User: Which surface of Amoebiasin-1, from Entamoeba histolytica, does this minibinder cover?

Target: MSLTEDNNNTTITIAKGENKEIILHGNPTTGYSWVVDSCEGLSNTVEYVADQHAPGICGCGGKYHIKITGTQTGEGKIVLVYRRPWAPNANDRTFTLKVNVQ

Starting binder: SNSPLYRYWIAVIFPGGLAVLFPLDELENPLSEEELIKVVNFVRSKGYQAEAFEPEEPVEEEEYLVPNPTEEEKELRREIRKYVREIIRRKQ

Predicted starting complex, target first:
């Protein structure tokens, strides 16, 4: 049910009002965050959930949960970029998903 | 070249999963692991997800400055700095 990095540059089909969740690995302690670069025909929310590993001060990263909902019938798309907001780079990782909303 | 190098930083998670980094200890005046844990817990007590991290090499504050910080980010930065200064003062 959830989408992951393996779904990058793919196309899915959902019903209008249907929810999908994208789960991407990230480590914001490096200053990098998954952020929405563009989103068409869909609504979205983004939440970061740290992995539960060693106690103490270790910044081991976690998962970004991006929930999308089909809002307009037709061809939708979401693009996410894994970047440091103060130092965007043309080589920053991206996640692109095309979404046919029916 | 006159700017201090920072060893540990704290990443604080803001709405939308946005990470903002704040410096903790200077290379030349390091905090102990126990003291670093205290600072992280201080930030968490304010309701933030937060984790300390150590870059591969110490860096100047400018390396991780977020442009156009919000008032909330500025206030948190001030509170963290004040807390760390108090830790340092008490062990002098």
């Amino acid at each position: 049910m959830s989408l992951t990095e393996d779904n990058n540059n793919t196309t899915i089909t959902i019903a209008k009002g249907e929810n999908k969740e994208i789960i991407l690995h990230g480590n914001p302690t490096t200053g990098y965050s998954w952020v929405v670069d563009s989103c068409e025909g869909l609504s979205n929310t983004v939440e970061y959930v740290a992995d539960q590993h060693a106690p103490g001060i270790c910044g081991c990263g976690g998962k970004y949960h991006i929930k999308i909902t089909g809002t307009q019938t037709g061809e939708g798309k979401i693009v996410l970029v894994y970047r440091r907001p103060w130092a965007p780079n043309a080589n920053d990782r991206t996640f692109t998903l095309k979404v046919n909303v029916q | 070249s006159n700017s201090p190098l920072y060893r540990y930083w704290i990443a604080v998670i803001f709405p939308g999963g946005l990470a903002v980094l704040f410096p903790l200890d200077e290379l030349e005046n390091p905090l102990s692991e126990e003291e670093l844990i205290k600072v992280v817990n201080f930030v968490r007590s304010k309701g933030y997800q937060a984790e300390a991290f150590e870059p591969e090499e110490p860096v100047e504050e400018e390396e991780y400055l977020v442009p156009n910080p919000t008032e909330e980010e500025k206030e948190l930065r001030r509170e963290i700095r004040k807390y760390v200064r108090e830790i340092i003062r008490r062990k002098q």

Advisor: Mostly loops and nearby strands. The binder's sheet lies over target Pro28, Thr29 and Tyr48, its first helix meets target Gly56 and Ile57, and one of its loops rests against target Trp86. All structures and outcomes here are computed, and none comes from an experiment. Each round makes changes to the best binder so far, called the template.

User: Do glutamate in place of Lys38, phenylalanine in place of Glu51 and arginine in place of Leu65 strengthen or weaken the complex?

Advisor: They are predicted to strengthen it, and all three enter the template. Binder Glu51 touches only target Thr29, whereas Phe51 also reaches Tyr48 and Ala50, a patch that plausibly suits a ring better than a charge. Binder Ala52 gains backbone hydrogen bonds to target Gly56 and Cys58, and binder Val40 meets that glycine. The other two changes make little or no contact, though no change is tested alone.

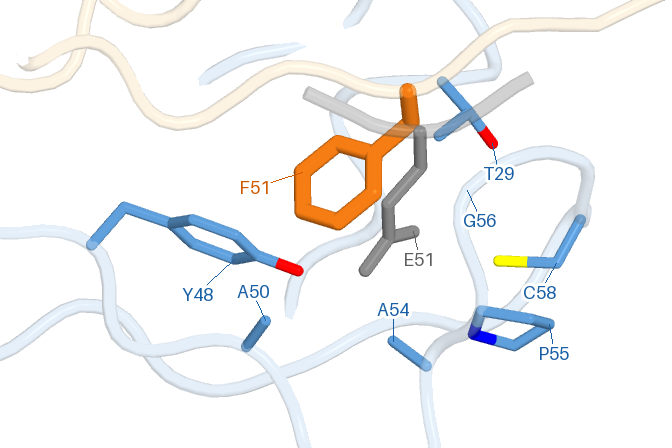
Phenylalanine (orange) in place of Glu51 (gray), with target residues including Thr29, Tyr48 and Ala50 (blue). Dashes in these pictures mark polar contacts in a single prediction; only those that persist from model to model count as bonds in the text.

User: Assume proline in place of Leu18, tyrosine in place of Phe51 and tryptophan in place of Phe53. Is binding predicted to drop?

Advisor: No, it's predicted to stay level, so the template stands. Binder position 18 moves from target Pro85 to Val35, position 51 trades target Tyr48 and Ala50 for Cys58 and Gly59, and position 53 adds target Thr30. One backbone bond from binder Ala52 shifts from target Gly56 to Ile57. Gains and losses may cancel.

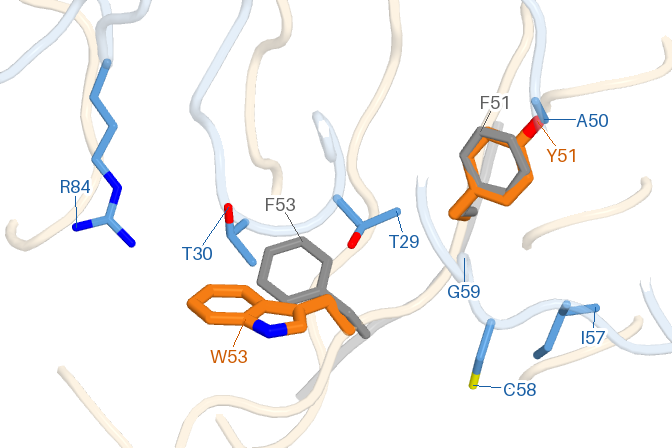
Tyrosine in place of Phe51 and tryptophan in place of Phe53, with target Thr29, Thr30, Cys58 and Gly59.

User: Should a variant with methionine in place of Ile13 and tyrosine in place of Ala52 bind worse than the template?

Advisor: Yes, it is predicted to bind worse. In the template, binder Ile13 sits against target Pro28 and Tyr48, while binder Ala52 lies along target residues 56 to 58. A bulky tyrosine might disturb that backbone pairing, but the variant cannot be placed reliably, and either change could be responsible.

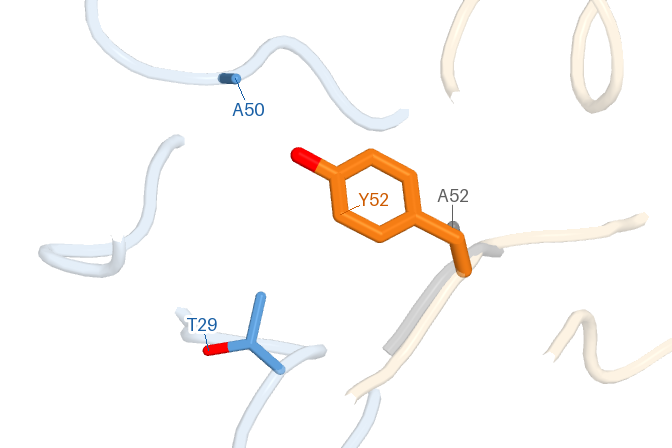
Tyrosine in place of Ala52, with the old binder overlaid on the new pose, near target Thr29 and Ala50.

User: Do methionine in place of Ala11 and aspartate in place of Arg44 strengthen or weaken the complex?

Advisor: They weaken it in the prediction. Binder Ala11 rests on target Thr29, and binder Arg44 grazes target residues 54 to 56. Methionine may be too long for alanine's space, though without a dependable pose that remains a guess.

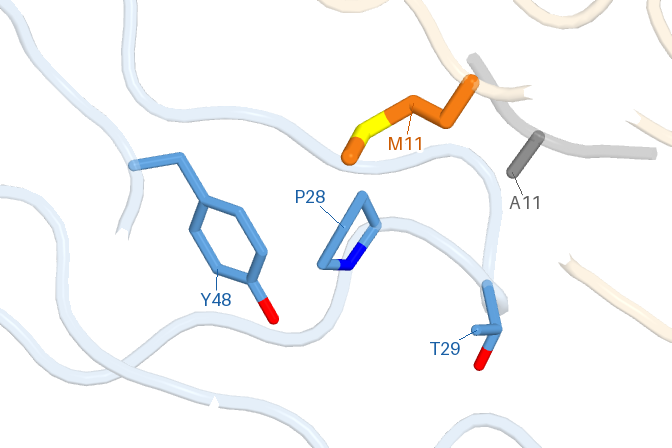
Methionine in place of Ala11, with target Pro28, Thr29 and Tyr48.

User: Suppose we put phenylalanine in place of Gln49. Is binding predicted to drop?

Advisor: Yes, it's predicted to drop sharply. Gln49, in a binder loop, both leans on target Tyr48 and hydrogen-bonds to its backbone. Phenylalanine's side chain cannot make that bond, which may explain the loss. The new arrangement is uncertain, but this single change accounts for the outcome.

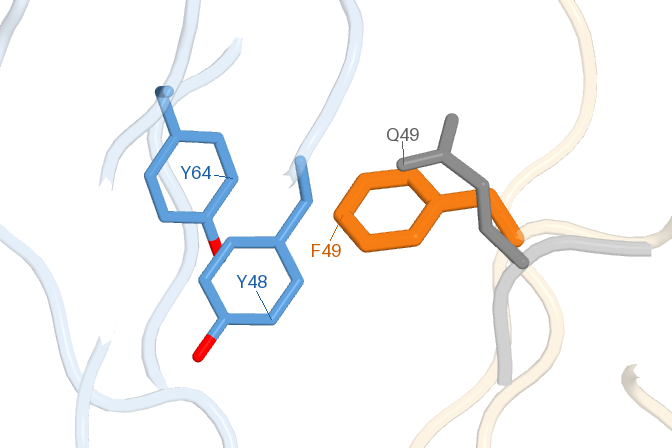
Phenylalanine in place of Gln49, with the old binder overlaid on the new pose, near target Tyr48 and Tyr64.

User: In deciding what to keep, should we expect worse binding with threonine in place of Arg65?

Advisor: No, predicted binding is about the same, and arginine stays. Either residue in this binder loop only brushes target Trp86, which suggests the side chain contributes little. Contacts shift elsewhere without a net effect.

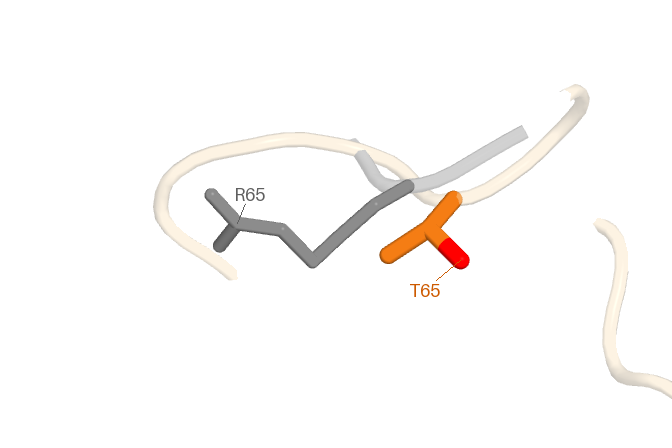
Threonine in place of Arg65, with no target residue close enough to draw.

User: Does leucine in place of Val66 strengthen or weaken the complex?

Advisor: It strengthens the modelled complex and joins the template. In this binder loop, valine touches target Pro85 and Trp86, while leucine touches only Pro85. The longer nonpolar side chain may fit the proline ring better, but the contacts alone don't explain the gain.

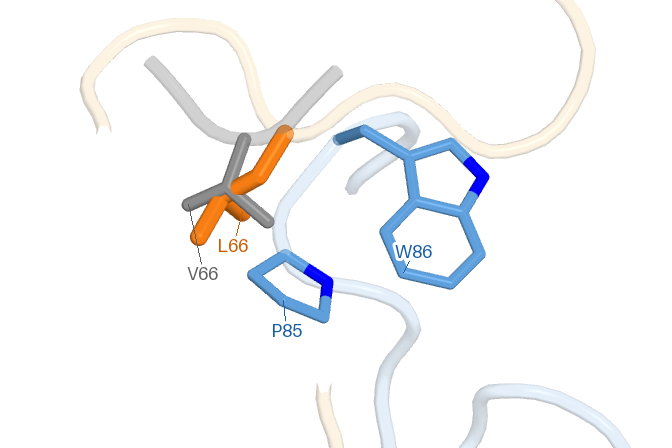
Leucine in place of Val66, with target Pro85 and Trp86.

User: Assume alanine in place of Leu21 and glutamate in place of Pro67. Is binding predicted to drop?

Advisor: Yes, a large drop is predicted, with no trustworthy pose. Binder Leu21 and Pro67 both press against target Trp86, and the leucine also covers target Gly31. Shortening one and charging the other probably strips nonpolar cover from the tryptophan, though their effects can't be separated.

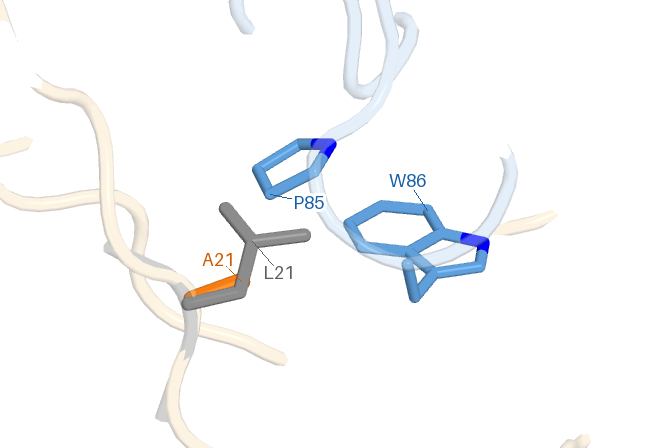
Alanine in place of Leu21, with the old binder overlaid on the new pose, near target Pro85 and Trp86.

User: Should a design with proline in place of Leu21 and phenylalanine in place of Tyr83 bind worse than the template?

Advisor: Yes, far worse by prediction, and its placement is unresolved. Binder Tyr83 has no stable target contact, so suspicion falls on again losing the leucine that meets target Gly31 and Trp86. Proline also lacks a backbone amide hydrogen and may distort the binder's second strand.

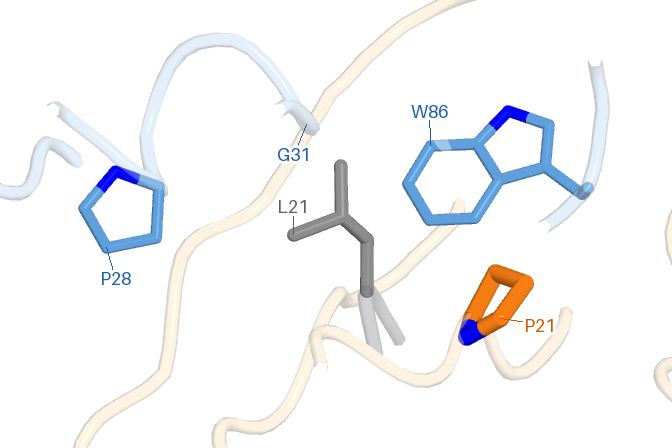
Proline in place of Leu21, with target Pro28, Gly31 and Trp86.

User: Do tyrosine in place of Ser3, glutamate in place of Leu27 and tryptophan in place of Phe53 strengthen or weaken the complex?

Advisor: They are computed to weaken it. Binder positions 3 and 27 stay off the interface. The tryptophan keeps target Thr29 and adds Thr30, but binder Ala52 loses its backbone bonds to target Gly56 and Cys58, which may be the cost. The same tryptophan appears in the level second round, so it can't simply be blamed.

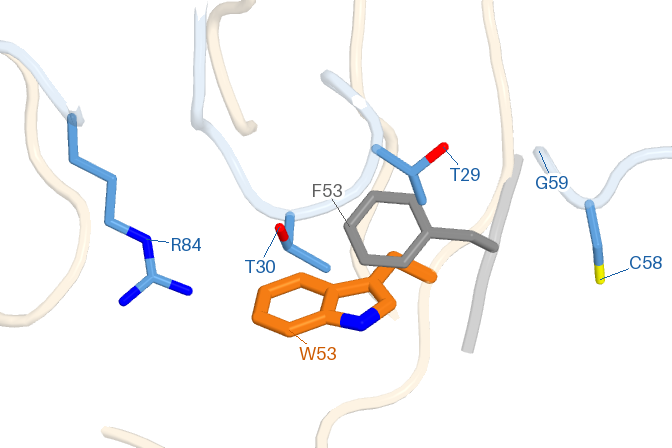
Tryptophan in place of Phe53, with target Thr29, Thr30 and Cys58.

User: Assume tyrosine in place of Phe22 and aspartate in place of Glu60. Is binding predicted to drop?

Advisor: No, it's predicted to rise, and both changes pass into the template. Neither binder position, 22 in the second strand or 60 in a loop, holds a lasting target contact before or after. The contacts leave this improvement unexplained.

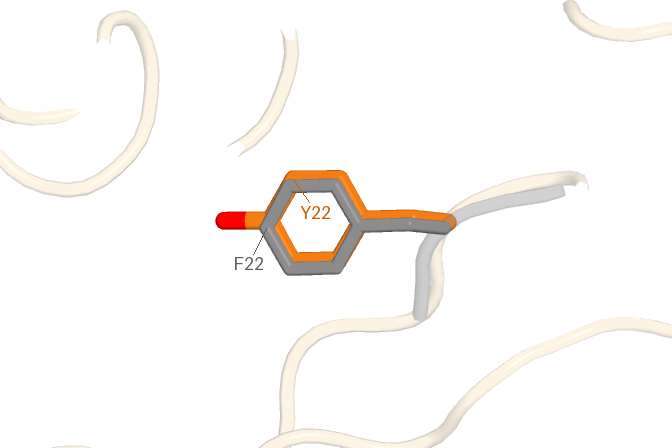
Tyrosine in place of Phe22, with no target residue near enough to show.

User: Should we expect worse binding with serine in place of Asn2 and glutamine in place of Glu73?

Advisor: No, about the same is expected, so neither is kept. Old and new residues alike lie off the interface, near the binder's amino terminus and in its second helix, where polar swaps plausibly matter little.

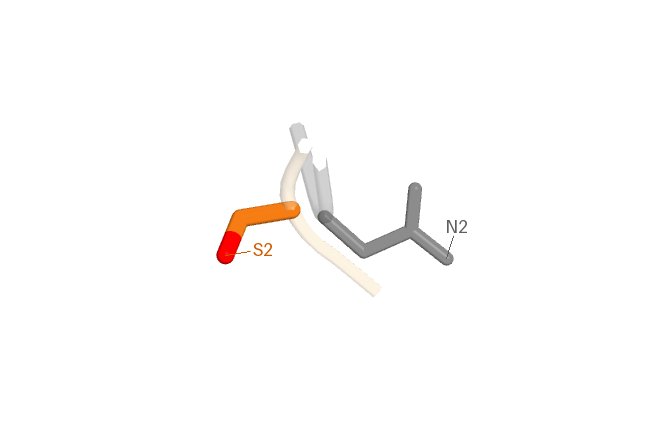
Serine in place of Asn2, with no target residue in drawing range.

User: Do tyrosine in place of Ala19 and phenylalanine in place of Glu33 strengthen or weaken the complex?

Advisor: They are predicted to weaken it greatly. Binder Ala19 nestles against target Pro28, with its backbone hydrogen-bonded to target Ser33, and binder Glu33 touches target Ile57. So close an approach may leave no room for tyrosine, but no reliable pose emerges to show which ring is the trouble.

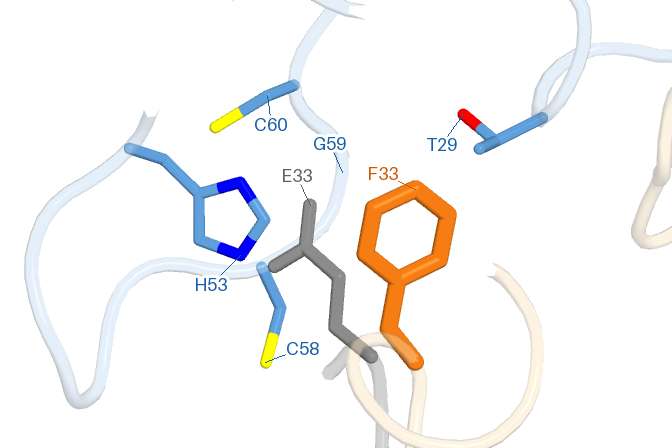
Phenylalanine in place of Glu33, with the old binder overlaid on the new pose, near target His53, Cys58 and Cys60.

User: Suppose we put alanine in place of Val40 and valine in place of Leu66. Is binding predicted to drop?

Advisor: Yes, predicted binding falls steeply. Binder position 40, in the first helix, lets go of target Gly56, and binder Ala52 loses its bond to that glycine and its contact with target Ile57. Binder Val66 regains target Trp86 but undoes an earlier improvement. Both changes may contribute.

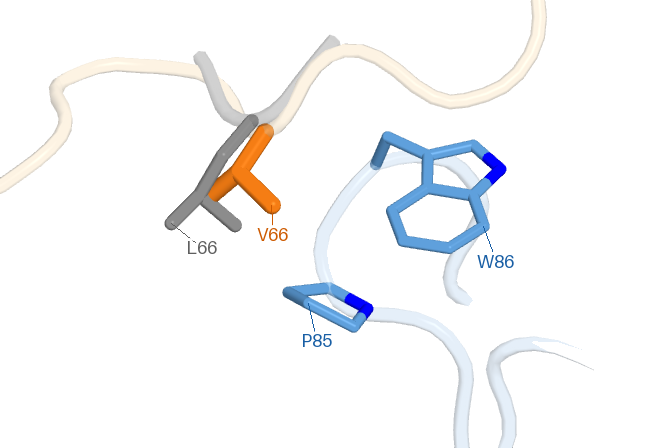
Valine in place of Leu66, with target Pro85 and Trp86.

User: Should a variant with serine in place of Val40, proline in place of Glu56 and arginine in place of Glu75 bind worse than the template?

Advisor: No, it is predicted to bind about as well, and the template is unchanged. Binder Ser40 only skims target Gly56, but binder Ile37 moves from target Ile57 to Pro55 and Gly56, perhaps compensating. The other two positions stay clear of the target. Valine itself thus seems dispensable at position 40.

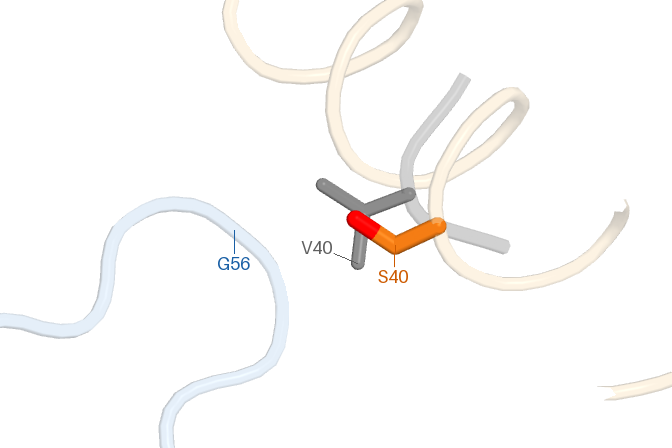
Serine in place of Val40, with target Gly56.

User: Does alanine in place of Trp9 strengthen or weaken the complex?

Advisor: It does neither in the prediction, and tryptophan stays. This position in the binder's first strand makes no consistent target contact with either side chain, which may be why losing so much bulk is tolerated.

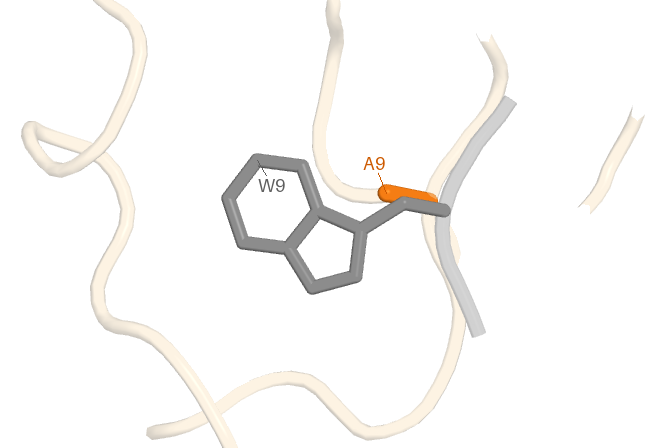
Alanine in place of Trp9, with no target residue close enough to appear.

User: Which design comes out best overall?

Advisor: The current template: SNSPLYRYWIAVIFPGGLAVLYPLDELENPLSEEELIEVVNFVRSKGYQAFAFEPEEPVDEEEYRLPNPTEEEKELRREIRKYVREIIRRKQ

It carries Tyr22, Glu38, Phe51, Asp60, Arg65 and Leu66. It is predicted to bind far better than the starting design, with moderate confidence in the modelled interface.

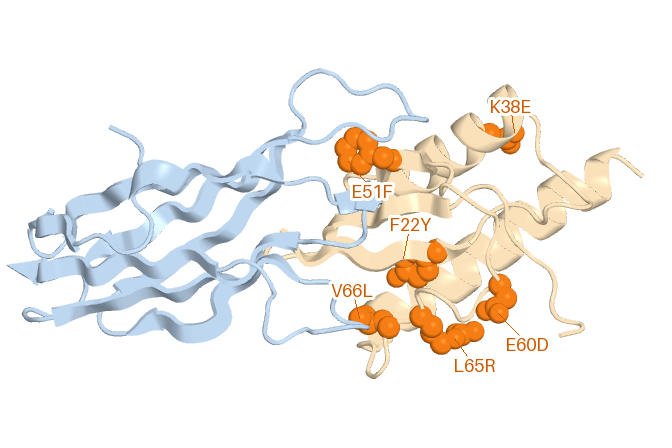
The whole final complex, with the target pale blue, the binder pale orange and side chains that differ from the start as orange spheres.

User: What does this target want from a binder?

Advisor: The predictions favor nonpolar packing held in register by hydrogen bonds involving the backbone. Around target Tyr48, that means binder Gln49 for its polar amide, with hydrophobic Ile13 and aromatic Phe51 alongside. Around target Pro85 and Trp86, it means nonpolar binder residues such as Leu21, Leu66 and Pro67. Small side chains appear to suit binder positions 11, 19 and 52, the last pairing its backbone with target Gly56 and Cys58.

The predictions argue against enlarging those alanines, putting alanine or proline at binder position 21, or exchanging binder Gln49 for a nonpolar ring. Only the preferences for binder Gln49 and Leu66 rest on single changes; the others are inferred from changes made together.